A nanobody on the acidic helix end of a DUF433 domain-containing protein

An aspartate at the end of a helix is the most distinctive feature of this site. It carries a negative charge, another aspartate follows it directly, and several binder residues converge on it. The target is a bacterial DUF433 domain-containing protein, and the binder is a nanobody, a single-domain antibody fragment. Every structure and every outcome below is computed, inferred from how a structure prediction model judges the interface, and none is measured. Whether any of these designs really binds is unknown.

Target sequence: MIDWSSCSAVEQDPARVSGAWLFHGTRVPVAALFENLEDDASVHEFVDWFPGVTLTQARAVLEYAARSAMATA

Starting binder sequence: QVQLQESGGGLVQAGGSLRLSCAASRSVGISAIINWYRQPPGMQRELVATIRKDRPPEYADSVKGRFTISRDRARNTVYLQMNSLKPEDTGVYYCNAVRFILGADPSVNYWGQGTQVTVSS

The predicted pose of the binder on its target:
Amino acid sequence: MIDWSSCSAVEQDPARVSGAWLFHGTRVPVAALFENLEDDASVHEFVDWFPGVTLTQARAVLEYAARSAMATA
Amino acid sequence: QVQLQESGGGLVQAGGSLRLSCAASRSVGISAIINWYRQPPGMQRELVATIRKDRPPEYADSVKGRFTISRDRARNTVYLQMNSLKPEDTGVYYCNAVRFILGADPSVNYWGQGTQVTVSS
């Protein structure tokens, strides 16, 4: 499980969306980006569908996930 | 910004065959529900065929056994093979893709502009 706590593009609040990690300033779960990408969406399509999520935020999440996948401990 | 373009319509004699194509400008999604509709002259648009991932295609009773829907995901294209055509099959045929936006609940509907099929007796 990725620890999102060091990703500035996202936030978590136990009272919001069952404590899911959200794109900062939105109620959009970070997981939605990955689910839509798995269904052949582009990052540009995703940000068009989810107002309030910026392209910069979506790319920051992807970069963070890629670094997390490369982490050695 | 996904655009659907139908092709392959035309004039054909009863008993003939046509193959319609619906080309998408980019993927409509793996999980999308893709439909062919037709609108006969002076009538309401009706569902003809449906294809979705991991399910058998579904057909209107009036076309079962004569029409076949298939999808080529690599080419972003859906086909409707129409055999044993009848004058009653005359109409404008429309391609529709219903894309689910995962993590939210609006779906997106993409529609083509239609292709005319005319079956003469």

Residues are numbered sequentially along each chain, not by an antibody scheme. The aspartate is the target's D39, and its neighbor is D40. Around them lie E35, N36 and E45, which are acidic or polar, and then W49 and F50, which offer an aromatic surface. The binder meets this patch with two loops. From CDR1, R26 forms a salt bridge with E45, S27 hydrogen-bonds to D40, and I30 and S31 both hydrogen-bond to D39 through their backbones, with S31 adding a side-chain bond. From CDR3, the side chain of R99 hydrogen-bonds to the backbone of D39 and lies against A41 and W49. I101 covers W49 and F50, L102 sits over E35, N36 and D39, and A104 touches F50. This starting design is the first incumbent, and each step is compared with the incumbent of its moment.

The first step joins two substitutions, I30M/A104F, and the pair is predicted to bind much more weakly. In the incumbent, I30 rests on D39 and D40 while A104 meets F50. With both changed, the model finds no placement it can trust, so no new contacts can be read. Methionine is more flexible than isoleucine and phenylalanine far bulkier than alanine, but the pair cannot show which matters. The incumbent stays.

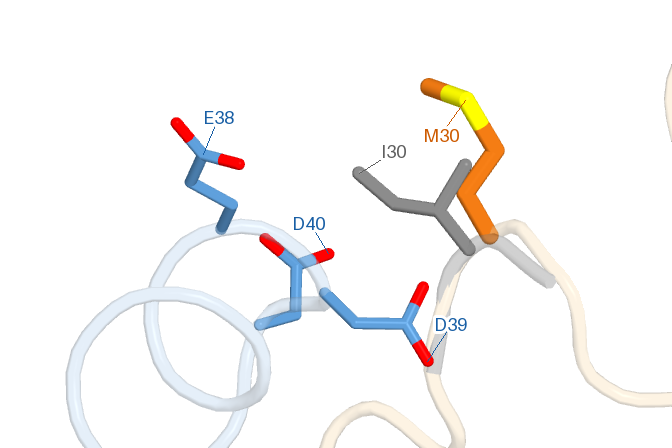
Close-up of I30M, with the old side chain in gray, the new one in orange and the target's E38, D39 and D40 in blue; the variant is laid onto the earlier design's pose. The close-ups each come from a single predicted structure, whose polar contacts are dashed; some don't hold up in repeat predictions, and the text doesn't count them.

The next step is S27G, computed to be unfavorable, though not drastically so. S27 is the CDR1 residue that hydrogen-bonds to the target's D40 and rests against it. Glycine has no side chain, and position 27 loses its steady contact with the target. The likely reason is the missing hydroxyl, a natural partner for an aspartate. The serine is kept.

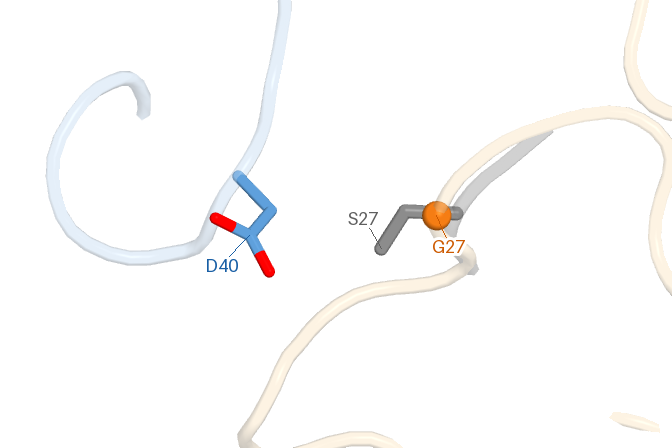
Close-up of S27G beside the target's D40.

I30L follows, a substitution between two side chains of equal size and similar greasiness, and it is predicted to bind far worse. I30 lies over D39 and D40, and its backbone hydrogen-bonds to D39. With leucine the model has no dependable pose to offer. Since hydrophobicity hardly changes, the shape of the side chain may be what counts here. I30 remains.

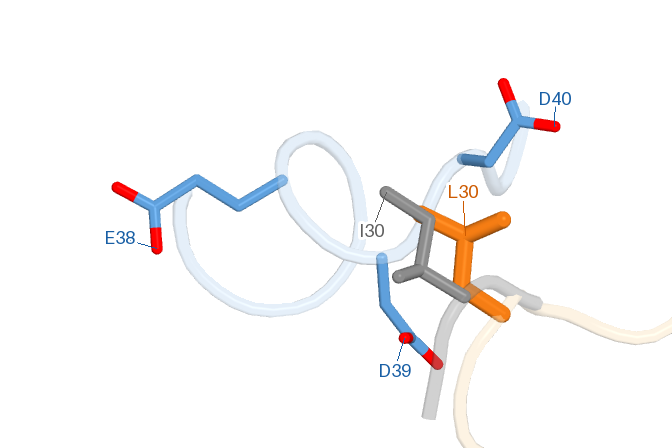
Close-up of I30L with the target's E38, D39 and D40.

A104Y, in CDR3, is computed to be neutral. The small alanine touches the target's F50, and the much larger tyrosine does too. I30 also gains a hydrogen bond between its backbone and that of D39, yet the overall prediction hardly moves. An aromatic ring might be expected to add contact with F50, but any such gain is not visible in the outcome. The incumbent keeps A104.

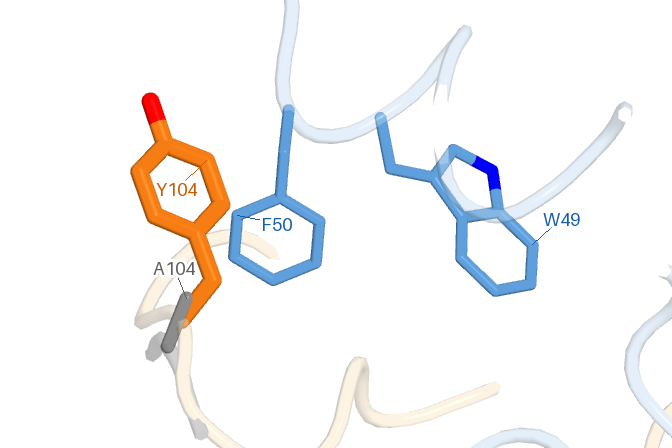
Close-up of A104Y near the target's W49 and F50.

With Y110F, a single hydroxyl is removed near the end of CDR3, and the variant is predicted to bind much more weakly. Y110 has no steady contact with the target, so the interface does not explain the loss, and the variant's own placement is too uncertain to help. One possibility is that the hydroxyl helps hold the binder's own loop in shape. Y110 stays.

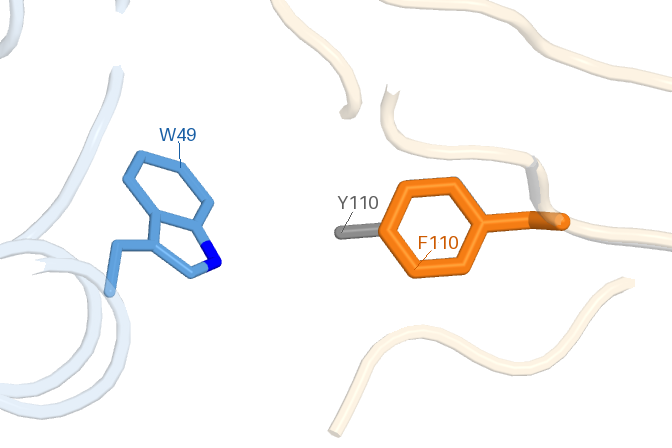
Close-up of Y110F with the target's W49, the variant laid onto the earlier design's pose.

S27R/S31E changes two CDR1 serines to charged residues, and together they are computed to be highly unfavorable. The binder shifts to a different pose. There R27 pairs with E45, hydrogen-bonds to the backbone of D40 and lies along D40, A41 and W49. E31 gives up the bonds that S31 makes to D39; it hydrogen-bonds to N36 and touches F50, but sits close to E35. Like charges repel, which may contribute, though the two effects cannot be separated. Both serines are retained.

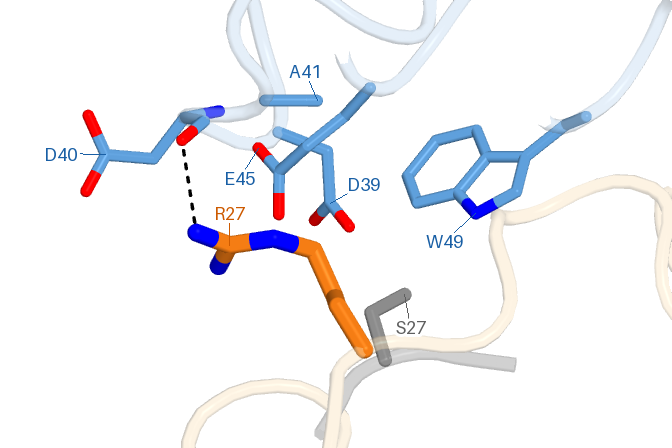
Close-up of S27R with the target's D39, D40, A41, E45 and W49, the old binder laid onto the new pose.

S27W/G29H puts two large rings into the same loop, and the pair is predicted to bind far worse. S27 has its hydrogen bond to D40, while G29 only grazes D39 and D40. The model cannot place the variant with confidence. Crowding is a plausible cause, since both new side chains are much bigger than the old ones, but neither can be singled out. The loop reverts to S27 and G29.

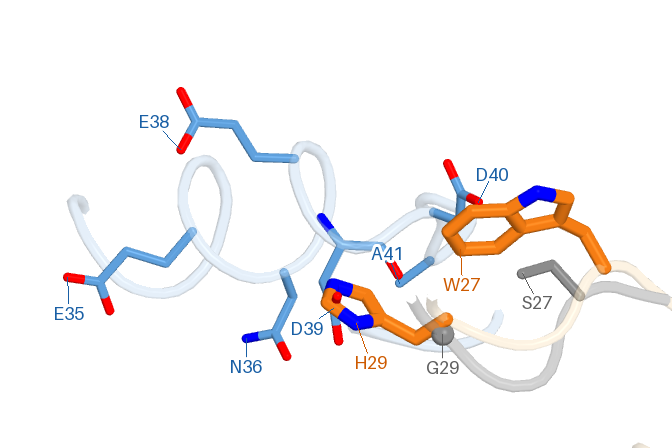
Close-up of S27W and G29H with the target's E35, N36, E38, D39, D40 and A41, the variant laid onto the earlier design's pose.

A104S/V108I makes two modest changes in CDR3, and the pair is predicted to bind more tightly. S104 still touches F50, as A104 does. V108 has no steady contact with the target, whereas I108 reaches W49, and I30 gains a backbone-to-backbone hydrogen bond with D39. The extra bulk of isoleucine may account for the new contact with W49, but the benefit belongs to the pair. Both substitutions are carried forward in a new incumbent.

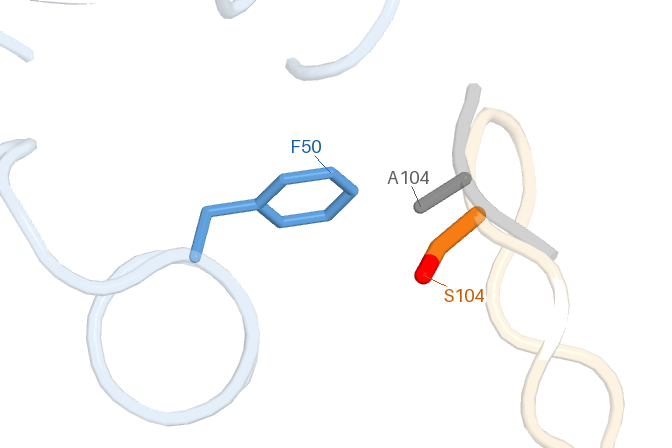
Close-up of A104S beside the target's F50.

S27T/I108F is computed to be strongly unfavorable. T27 still rests on D40 but no longer hydrogen-bonds to it, F108 stays against W49 as I108 does, and R99 loses its hydrogen bond to the backbone of D39. Two polar links to the aspartates are therefore gone, which may explain much of the drop, although the pair leaves the blame undivided. The incumbent keeps S27 and I108.

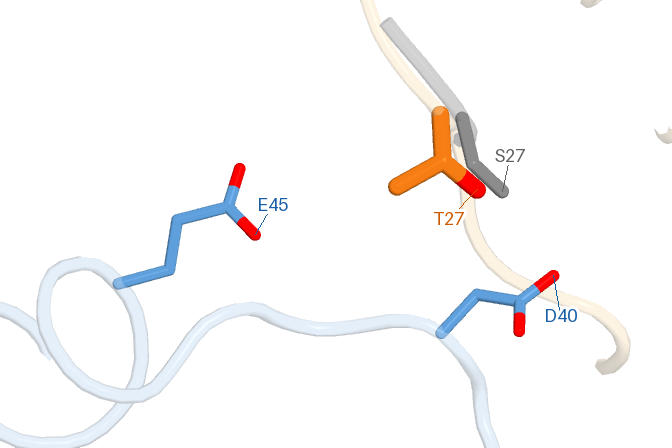
Close-up of S27T with the target's D40 and E45.

I30K places a positive charge over two aspartates, and it is predicted to bind much more weakly. I30 covers D39 and D40 and holds D39 through backbone hydrogen bonds. For K30 the model reaches no reliable arrangement, so no salt bridge can be claimed. As with leucine at this position, the isoleucine's particular shape may matter, here more than an attractive charge. I30 is kept.

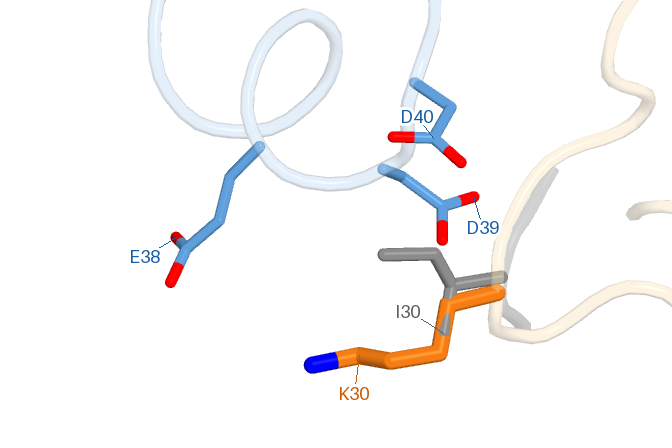
Close-up of I30K with the target's E38, D39 and D40, the variant laid onto the earlier design's pose.

G29A adds just one methyl group, and it is predicted to bind far worse. G29 makes only slight contact with D39 and D40, so little direct interaction is at stake, and the model's pose for the variant is not dependable. Glycine allows backbone shapes that other residues resist, and the loop may rely on one of them. G29 stays.

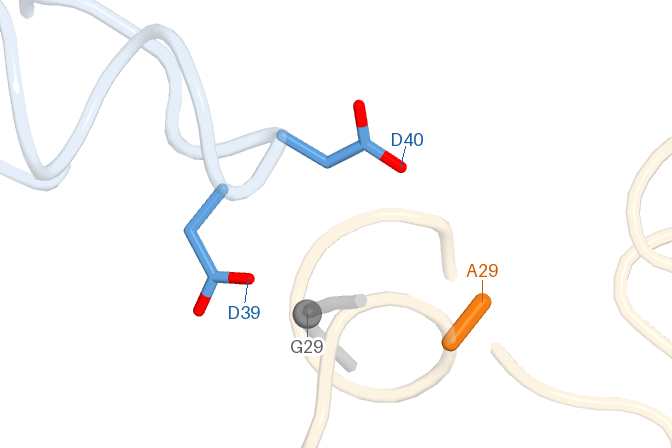
Close-up of G29A with the target's D39 and D40, the variant laid onto the earlier design's pose.

F100Y adds a hydroxyl to a CDR3 ring, and the substitution is computed to be highly unfavorable. F100 brushes N36 and D39 at most, and the model gives no trustworthy position for Y100. The contacts do not explain so large an effect. The added polar group may be unwelcome where the ring sits, but that is only a guess. F100 remains.

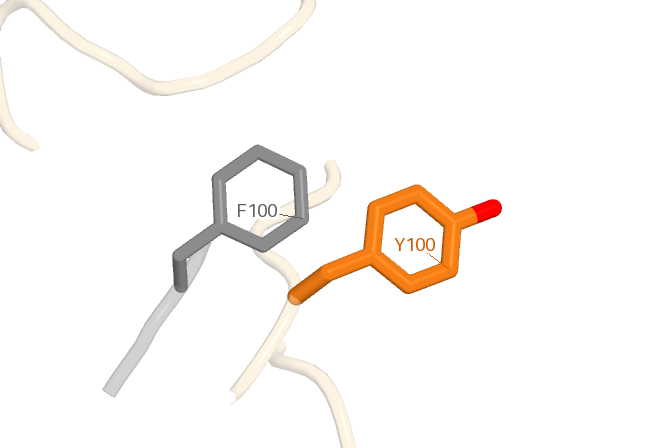
Close-up of F100Y, with no target residue near enough to be drawn.

L102F, also in CDR3, is predicted to bind better. F102 keeps everything L102 has: it lies over E35, N36 and D39, and its backbone hydrogen-bonds to N36. Elsewhere R99 exchanges its hydrogen bond to the backbone of D39 for a salt bridge with E45. The larger, flat ring may simply cover this surface more fully. L102F joins the incumbent.

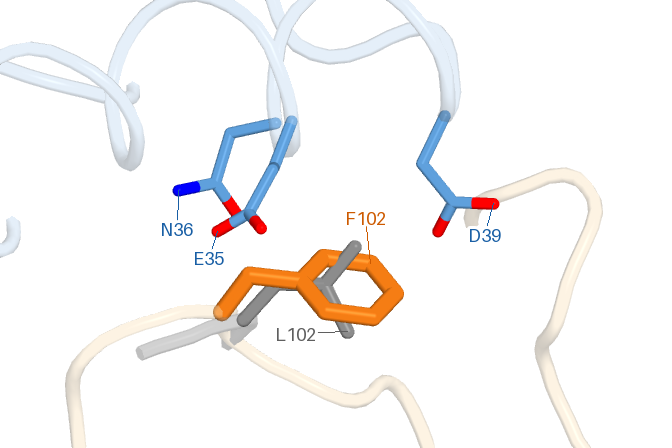
Close-up of L102F over the target's E35, N36 and D39.

P106A is computed to be favorable, although neither P106 nor A106 has steady contact with the target. The visible change is at R99, which regains its hydrogen bond to the backbone of D39 and again lies against A41. Proline stiffens a backbone and alanine does not, so a freer CDR3 may let R99 settle better. A106 is carried forward.

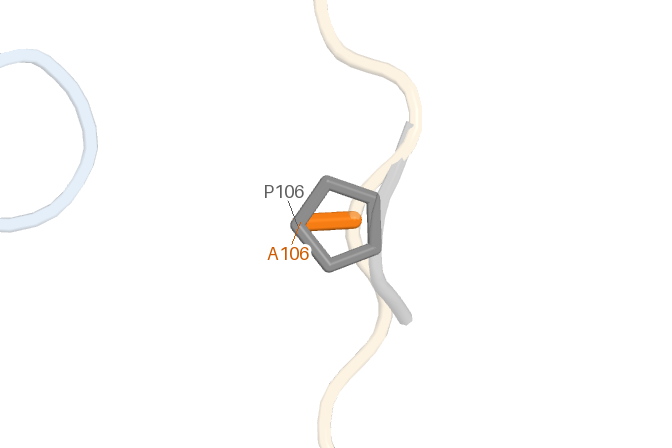
Close-up of P106A, with no target residue near enough to be drawn.

A106S is predicted to bind about equally well. Like A106, S106 has no steady contact with the target. The added hydroxyl has no evident partner there, which fits the unchanged outcome. The incumbent keeps A106.

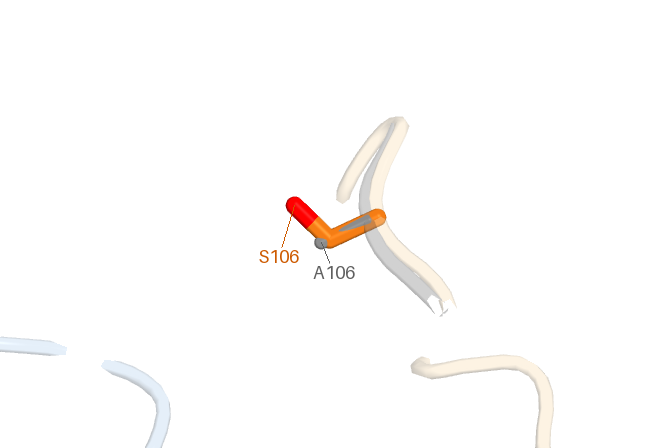
Close-up of A106S, with no target residue near enough to be drawn.

I108V, which restores the starting residue at this position, also makes no real difference to the prediction. I108 rests on W49, while the smaller V108 barely reaches it. That contact therefore seems to add little by itself in this context. I108 stays.

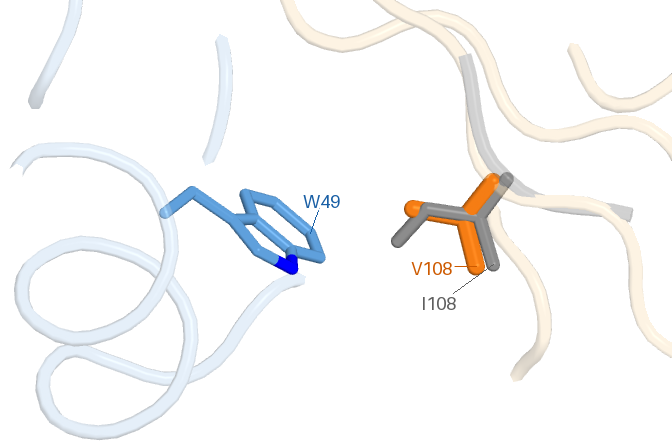
Close-up of I108V beside the target's W49.

F102D replaces the ring with an acid, and it is predicted to bind much more weakly. F102 covers E35, N36 and D39 and hydrogen-bonds to N36 through its backbone; with D102 no firm pose emerges. A negative charge facing E35 and D39 would be repelled, a likely reason for the loss. F102 is retained.

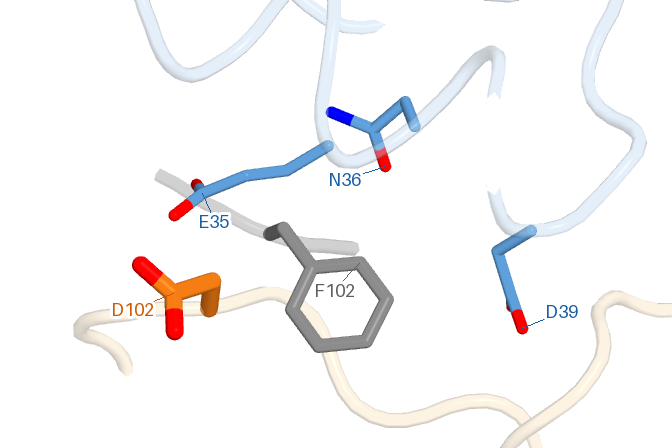
Close-up of F102D with the target's E35, N36 and D39, the variant laid onto the earlier design's pose.

S31R/S104P is computed to be strongly unfavorable. R31 keeps the backbone hydrogen bond to D39 and adds a salt bridge with it, and P104 still touches F50. But I30 loses its backbone-to-backbone bond with D39, and R99 loses its salt bridge with E45. The new charge pair apparently does not make up for these losses, and the step does not separate the two substitutions. The incumbent is unchanged.

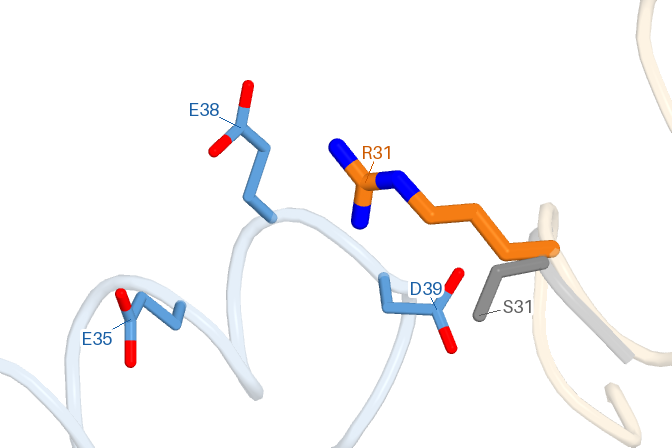
Close-up of S31R with the target's E35, E38 and D39.

The best design overall is therefore the start carrying A104S/V108I/L102F/P106A. It is predicted to bind much more tightly than the start, and the model is confident in its interface.

Final binder sequence: QVQLQESGGGLVQAGGSLRLSCAASRSVGISAIINWYRQPPGMQRELVATIRKDRPPEYADSVKGRFTISRDRARNTVYLQMNSLKPEDTGVYYCNAVRFIFGSDASINYWGQGTQVTVSS

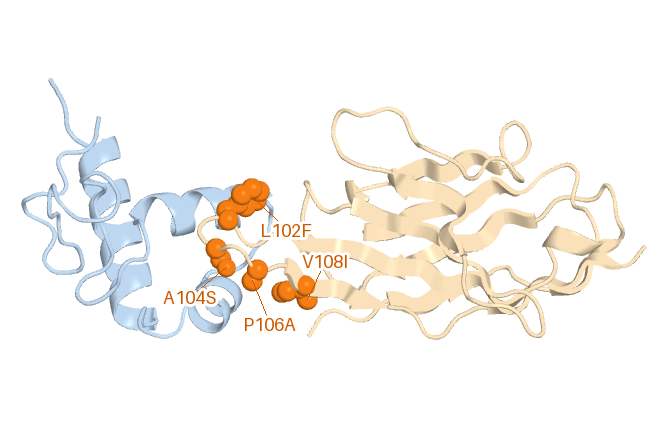
The whole final complex, with the target in pale blue, the binder in pale orange and the side chains that differ from the start as orange spheres.

What this target wants, as far as the predictions show, is a close fit around D39 and D40 with well-placed polar groups, plus cover for W49 and F50. In CDR1, they favor a small serine at 27 to hydrogen-bond to D40, glycine at 29, and isoleucine at 30, where leucine and lysine each fare far worse. Serine at 31 bonds to D39 and looks worth keeping, but its replacements were only tried alongside other substitutions.

In CDR3, R99 reaches both D39 and E45, and I101 covers W49 and F50; neither was varied, so their importance is inferred from contacts alone. Position 102 favors a large aromatic side chain over E35, N36 and D39. Position 104, against F50, accepts alanine or tyrosine equally, and serine is in the best design, though its gain came jointly with V108I. Position 108 takes valine or isoleucine. Away from direct contact, alanine or serine at 106 is favored over proline, and F100 and Y110 are best left alone.

The predictions advise against an acid at 102, where the target is itself acidic. They also caution against adding positive charge merely because the site is negative: lysine at 30 does badly, and arginine at 27 or 31 appears only in pairs that do badly. Here, keeping the loops in shape seems to matter as much as matching charge.